# Editing a helical minibinder against a bS18 alanine N-acetyltransferase

This site on the [ribosomal protein bS18]-alanine N-acetyltransferase of a Nocardioidaceae bacterium posed a problem of mixed chemistry. Its strands placed acidic and basic side chains close together among small hydrophobic patches, while the flanking loops offered aromatic rings and backbone polar groups. A binder had to cover the nonpolar surface while accommodating both kinds of charge. Nothing here was measured: all structures and effects on binding came from a model that predicts structures.

Target sequence: MRLRTARLDDVPALARLERDCFGDQAWSEAVVQAELADVPGIRYVVIAAEGDSLVGYGVLTVASETADIQRVAVAAGCRRRGTGRRLLAELLHEASRRGCSTVLLELAADNVAARALYAAAGLSTVTARQDYYGPGRDAVVMSRSLDGGTAGSE

Starting binder, 72 residues: MIDFAAYNRAYYESYLEPAAAGRQTDRSRREARRLERLFAEAVEILARVGDEAQLLVFRRDLRNIEDFLRRR

The binder's first helix lay along the target loop from Gln130 to Tyr133 and reached target Ser28. Its third helix crossed the strands, where binder Arg60 formed salt bridges with target Asp68 and Glu106. Each candidate carried edits to the binder and was compared with the best design so far.

## Tyrosine 12 to histidine, alanine 21 to arginine

Changing tyrosine 12 to histidine and alanine 21 to arginine, both in the first helix, raised computed binding. Tyr12 had packed against target Tyr132, Tyr133 and Gly134. The smaller, more polar histidine still met Tyr133 and hydrogen-bonded to the Tyr132 backbone. Ala21 had only grazed target Ser28, whereas Arg21 bonded to it through its backbone. These bonds may have offset those lost from binder Arg60 to target Tyr132 and from binder Asn64 to target Gln70. Both edits were carried forward.

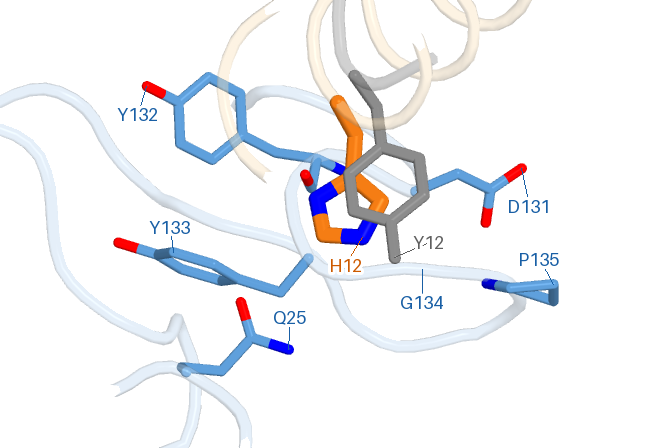
Tyrosine 12 to histidine near target Tyr132, Tyr133 and Gly134, with the old side chain gray, the new one orange and target residues blue. Only one of the repeated predictions is pictured each time, with dashes for its possible hydrogen bonds; the text follows the consensus of the predictions, so the two can differ.

## Alanine 5 to leucine, tyrosine 11 to serine, asparagine 64 to arginine

The predicted effect of alanine 5 to leucine, tyrosine 11 to serine and asparagine 64 to arginine was negative. In the third helix, Arg64 gained salt bridges to target Asp68 and Glu106, which asparagine had lacked. In the first, however, Leu5 lost alanine's contact with target Gln130, and Ser11 scarcely reached target Tyr132, which the tyrosine ring had covered. The packing losses plausibly outweighed the new charge pairs, and the candidate was dropped.

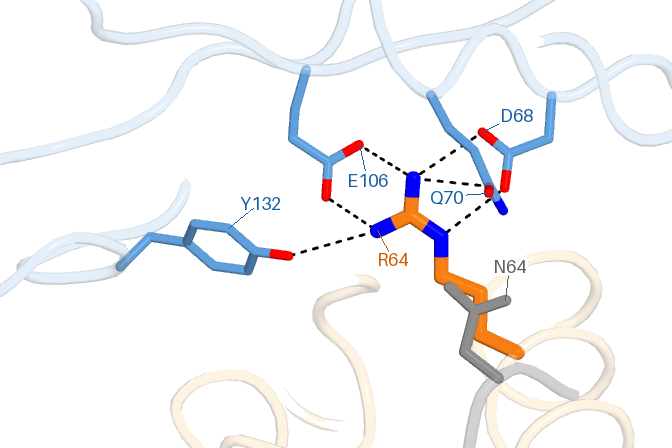
Asparagine 64 to arginine near target Asp68, Gln70 and Glu106.

## Arginine 21 to methionine, alanine 53 to serine

Predicted affinity was lower with arginine 21 to methionine and alanine 53 to serine. Met21 kept the backbone bond to target Ser28, and Ser53, in the third helix, brushed target Val126 as alanine had. Binder His12 lost its bond to the target Tyr132 backbone, but the edited positions offered no clear explanation. Neither edit was kept.

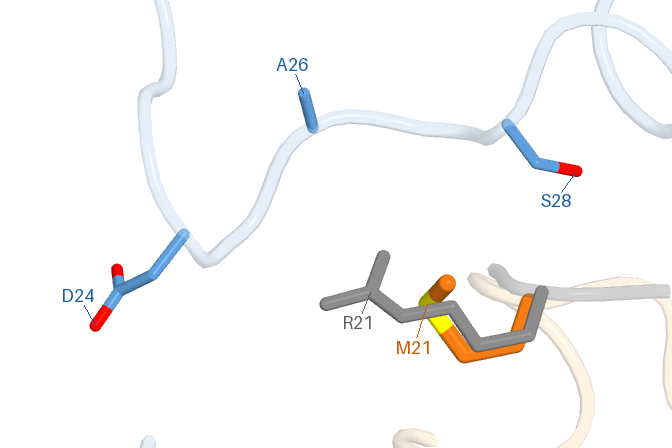
Arginine 21 to methionine near target Asp24, Ala26 and Ser28.

## Histidine 12 to phenylalanine, leucine 16 to phenylalanine, arginine 21 to alanine

Together, histidine 12 to phenylalanine, leucine 16 to phenylalanine and arginine 21 to alanine were predicted to be damaging. Phe12 packed against target Tyr132 and Tyr133, but its ring could not hydrogen-bond. Phe16 lost leucine's contact with target Tyr132, and Ala21 lost target Ser28. The binder shifted, also detaching its Arg9 from target Asp131 and its Tyr11 from target Tyr132. Added bulk may have unseated the first helix, and the candidate was set aside.

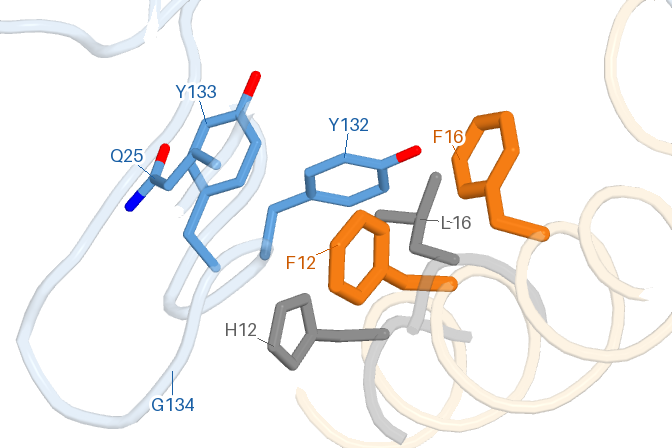
Histidine 12 and leucine 16, each to phenylalanine, near target Gln25, Tyr132 and Tyr133.

## Leucine 16 to valine, glutamate 17 to valine, alanine 20 to arginine

Computed binding went up with leucine 16 to valine, glutamate 17 to valine and alanine 20 to arginine, all in the first helix. Arg20 retained alanine's backbone-to-backbone bond with target Ser28 and added packing against target Trp27, whose broad ring suits a long arginine side chain. The shorter Val16 largely withdrew from target Tyr132, and position 17 remained out of contact. Binder Asn64 also regained its bond to target Gln70. Arg20 was a plausible but untested source of the gain, and all three edits were adopted.

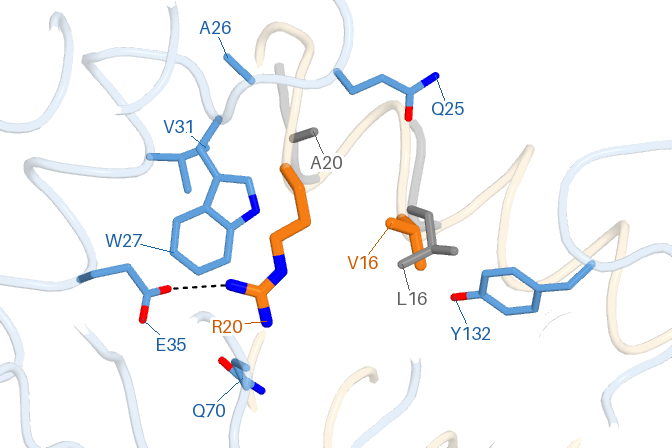
Alanine 20 to arginine and leucine 16 to valine near target Gln25, Trp27 and Tyr132.

## Serine 28 to glutamate, glutamine 54 to asparagine, aspartate 67 to glutamate

Serine 28 to glutamate, glutamine 54 to asparagine and aspartate 67 to glutamate were predicted to be advantageous. Binder position 28, in the second helix, made no lasting target contact either way. In the third helix, Asn54 preserved the hydrogen bond to target Thr127, and Glu67 preserved the salt bridge to target Arg43, still near the like charge of target Asp38.

The contacts changed elsewhere: binder Leu56 gained target Thr102 and binder Arg20 bonded further to target Ser28, while binder Asn64 released target Gln70. The benefit may have come from a subtle reseating. This candidate became the best design so far.

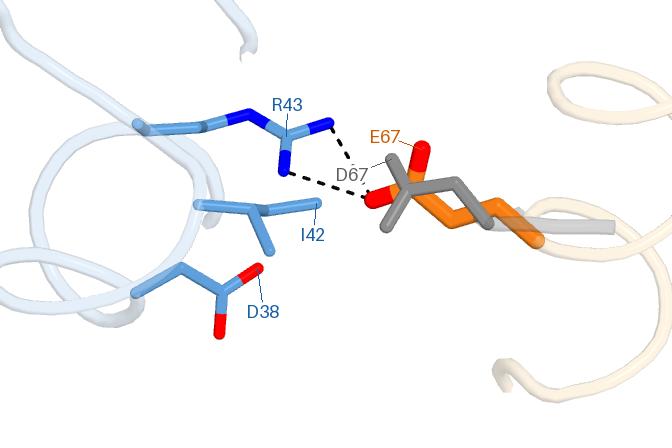
Aspartate 67 to glutamate near target Asp38, Ile42 and Arg43.

## Serine 14 to isoleucine, alanine 19 to methionine, phenylalanine 68 to alanine

With serine 14 to isoleucine, alanine 19 to methionine and phenylalanine 68 to alanine, computed binding went down. Binder positions 14 and 68 stayed clear of the target, and Met19 only skimmed target Val31, as alanine had. Binder Arg20 rearranged its contacts around target Gln25, Ala26 and Ser28. Removing the Phe68 ring might have loosened the binder's own packing, but the interface did not reveal a cause. The edits were discarded.

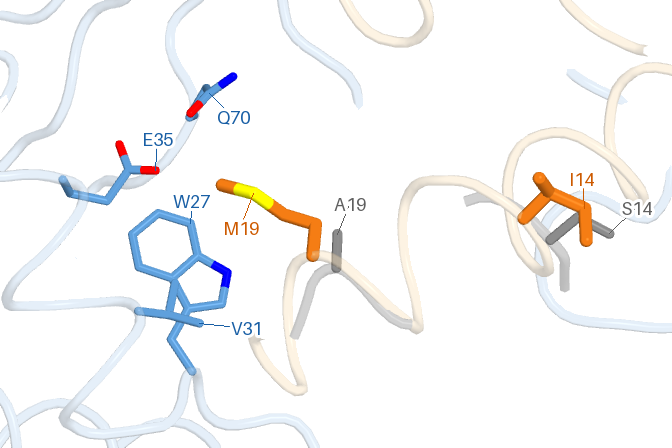
Alanine 19 to methionine and serine 14 to isoleucine near target Trp27, Val31 and Glu35.

## Asparagine 8 to glutamate, arginine 9 to asparagine, arginine 21 to leucine

Predicted affinity was far lower after asparagine 8 to glutamate, arginine 9 to asparagine and arginine 21 to leucine. Asn8 had hydrogen-bonded to target Arg129 and the Gln130 backbone and packed against target Tyr132. Glu8 formed a salt bridge with Arg129 but gave up the other two partners; unlike an amide, a carboxylate cannot donate a hydrogen bond. Asn9 lost arginine's contact with target Asp131, while Leu21 kept the backbone bond to target Ser28. A weakened hold on the loop was the likely cost, and none was retained.

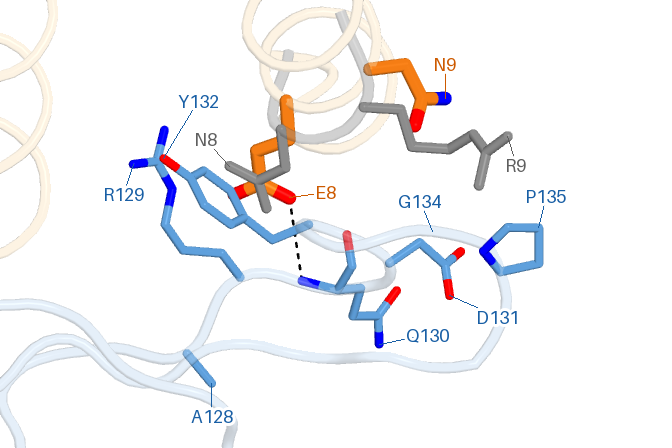
Asparagine 8 to glutamate and arginine 9 to asparagine near target Arg129, Gln130, Asp131 and Tyr132.

## Arginine 60 to histidine, aspartate 61 to arginine

Arginine 60 to histidine, combined with aspartate 61 to arginine, had a strongly negative predicted effect. The model could no longer place the binder reliably. Arg60 had packed against target Leu104 and paired with target Asp68 and Glu106, while Asp61 had paired with target Arg129. Histidine is shorter and mostly neutral, and Arg61 would face a like charge, so the edits probably dismantled this charge network. Both were rejected.

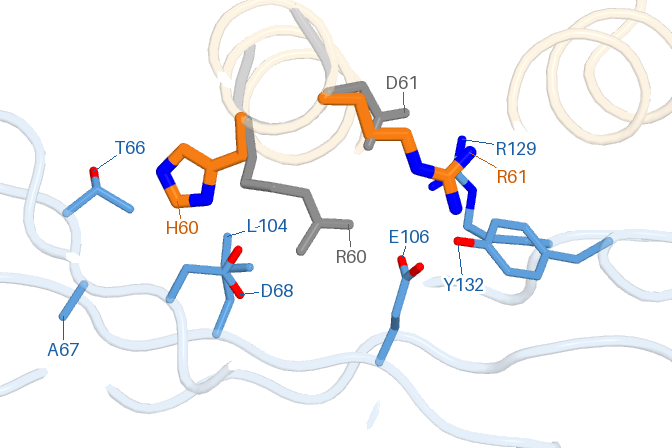
Arginine 60 to histidine and aspartate 61 to arginine, laid onto the earlier design's pose near target Asp68, Glu106 and Arg129.

## Tyrosine 11 to methionine, arginine 21 to histidine, phenylalanine 58 to tyrosine

Computed binding fell sharply with tyrosine 11 to methionine, arginine 21 to histidine and phenylalanine 58 to tyrosine. Like serine earlier, Met11 failed to reproduce the packing against target Tyr132, suggesting a need for a ring there. His21 lost the bond to target Ser28, and Tyr58 remained as marginal to target Arg129 as phenylalanine had been. The best design so far stood.

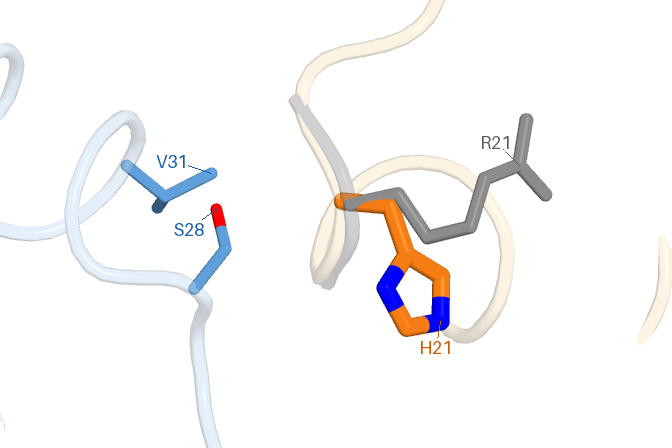
Arginine 21 to histidine near target Ser28 and Val31.

## Alanine 5 to asparagine, arginine 21 to serine, arginine 63 to methionine

The candidate bearing alanine 5 to asparagine, arginine 21 to serine and arginine 63 to methionine had lower predicted affinity. Asn5 added a hydrogen bond to target Gln130, Ser21 still bonded to target Ser28, and Met63 packed against target Ala63 as arginine had. However, binder Asn8 lost the target Gln130 backbone and Tyr132, and binder His12 lost target Tyr133. The new bond apparently did not compensate, and the edits were left behind.

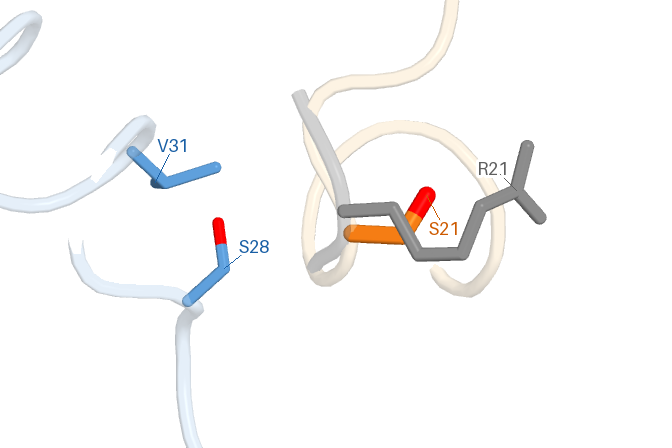
Arginine 21 to serine near target Ser28 and Val31.

## Alanine 5 to aspartate, arginine 63 to methionine

Pairing alanine 5 to aspartate with arginine 63 to methionine was predicted to be damaging. Asp5 hardly met target Gln130, Met63 kept target Ala63, and binder Asn8 and His12 lost the same contacts as in the preceding candidate. Both candidates replaced Ala5 and removed a positive charge at 63, so either change could have been responsible. This pair was also dropped.

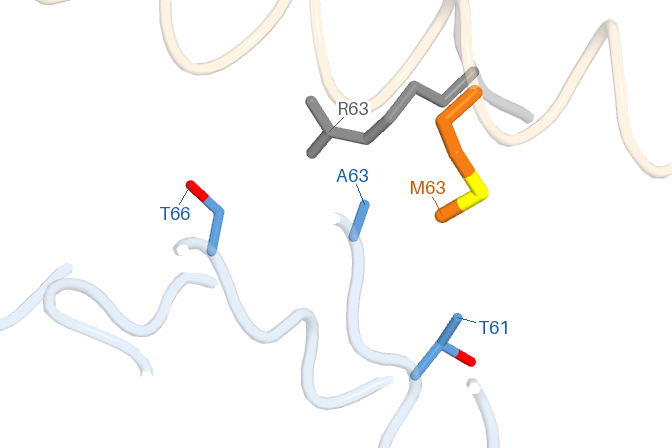
Arginine 63 to methionine near target Thr61, Ala63 and Thr66.

## Alanine 5 to leucine, arginine 9 to aspartate, glutamate 67 to asparagine

Alanine 5 to leucine, arginine 9 to aspartate and glutamate 67 to asparagine sent computed binding steeply down. Leu5 kept its contact with target Gln130 this time. Asp9 lost target Asp131, which would tend to repel it, and neutral Asn67 lost the salt bridge to target Arg43. Binder Asn54 also released target Thr127. Both helices thus appeared less well held, and the candidate was not taken further.

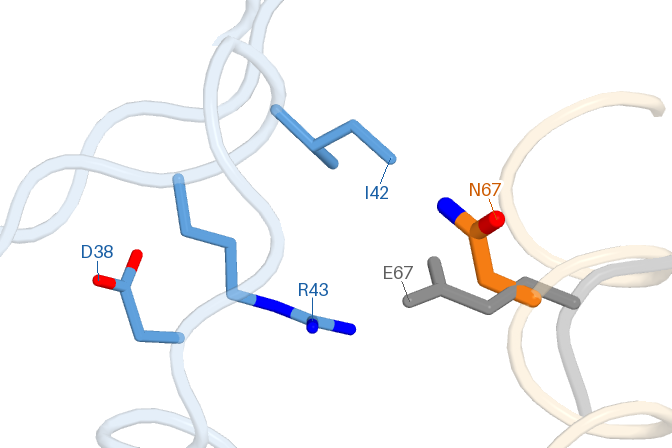
Glutamate 67 to asparagine near target Asp38, Ile42 and Arg43.

## Asparagine 8 to glutamine, alanine 53 to proline, glutamate 67 to asparagine

The predicted effect of asparagine 8 to glutamine, alanine 53 to proline and glutamate 67 to asparagine was severely negative. No dependable binding arrangement emerged. The longer glutamine may have misplaced the amide that bonded to target Arg129 and Gln130. Proline could have distorted the third helix where Ala53 had packed against target Val126, and Asn67 offered target Arg43 no charge. The causes were inseparable, and all three edits were rejected.

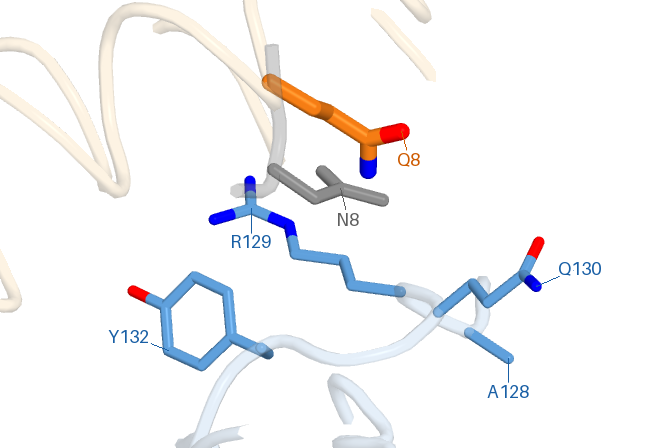
Asparagine 8 to glutamine near target Arg129, Gln130 and Tyr132.

## Histidine 12 to tyrosine, glutamate 66 to arginine, glutamate 67 to aspartate

Histidine 12 to tyrosine, glutamate 66 to arginine and glutamate 67 to aspartate were predicted to be tolerated, with little change overall. Tyr12 packed against target Tyr132 and Tyr133 just as histidine had come to do, and position 66 stayed out of contact. Asp67 lost the bridge to target Arg43, perhaps balanced by a new one between binder Arg71 and target Asp38. The best design so far was retained.

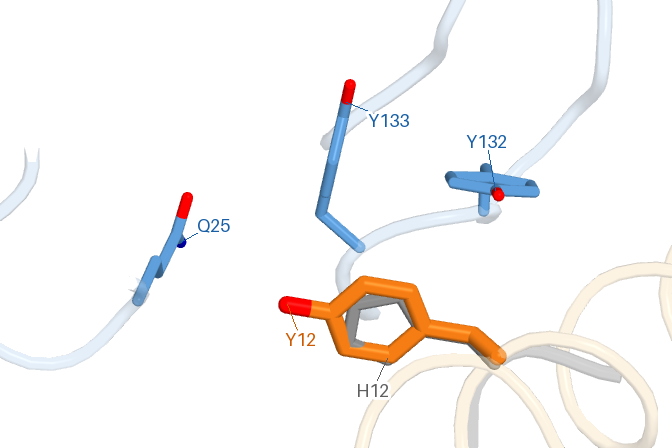
Histidine 12 to tyrosine near target Gln25, Tyr132 and Tyr133.

## Tyrosine 11 to aspartate, valine 57 to asparagine, arginine 60 to lysine

Predicted affinity was much lower with tyrosine 11 to aspartate, valine 57 to asparagine and arginine 60 to lysine. The binder's position became uncertain. Asp11 removed the ring that had met target Tyr132, and Asn57 put a polar group where valine had packed against target Arg129 and Val141. Lysine kept the charge but lacked arginine's broad guanidinium group for spanning target Asp68 and Glu106. Any of these could have contributed, and none was kept.

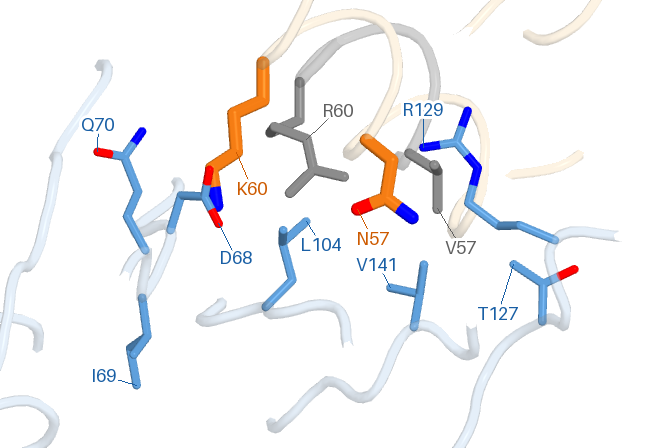
Arginine 60 to lysine and valine 57 to asparagine, laid onto the earlier design's pose near target Asp68, Leu104, Arg129 and Val141.

## Glutamine 24 to isoleucine, glutamate 52 to threonine

Glutamine 24 to isoleucine and glutamate 52 to threonine left computed binding essentially unchanged. Neither the loop position 24 nor the third-helix position 52 engaged the target before or after, consistent with the neutral result. The edits were not adopted.

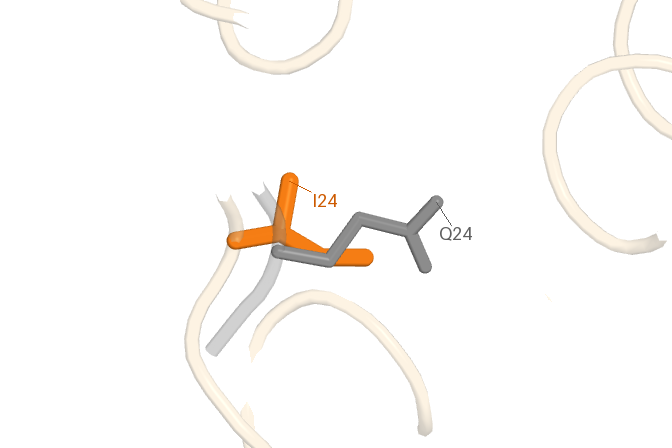
Glutamine 24 to isoleucine, with no target residue close enough to be drawn.

## The final design and the preferences of the site

The best design overall came from the sixth candidate and carried His12, Val16, Val17, Arg20, Arg21, Glu28, Asn54 and Glu67. Its predicted binding was far above that of the starting binder, and its interface was modelled with confidence.

Final binder: MIDFAAYNRAYHESYVVPARRGRQTDRERREARRLERLFAEAVEILARVGDEANLLVFRRDLRNIEEFLRRR

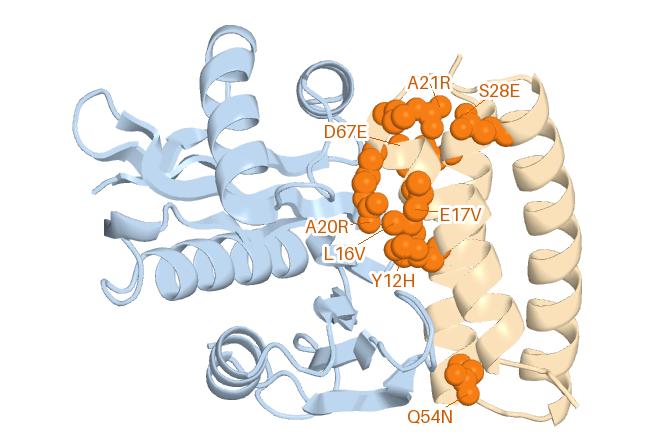
The final complex, with the target pale blue, the binder pale orange and side chains that differ from the start as orange spheres.

Because edits came in groups, preferences at single positions remained inferences. On the binder's first helix, the predictions favored a small Ala5 against target Gln130, the short amide of Asn8 at target Arg129 and Gln130, and Arg9 beside target Asp131. They favored tyrosine at binder position 11, and histidine or tyrosine at 12, against the target's loop tyrosines. Arginines at binder positions 20 and 21 were favored by the target loop from Gln25 to Ser28, although their bonds to Ser28 used the binder backbone.

On the third helix, the predictions favored nonpolar Ala53, Leu56 and Val57 over target Val126, Leu104 and Val141, with an amide at 54 for target Thr127. Charges were best matched by binder Arg60 to target Asp68 and Glu106, binder Asp61 to target Arg129, and an acidic binder residue at 67 near target Arg43. The predictions weighed against reversing or removing these charges, losing the ring at 11, introducing proline at 53, and trading established packing and hydrogen bonds for a new salt bridge.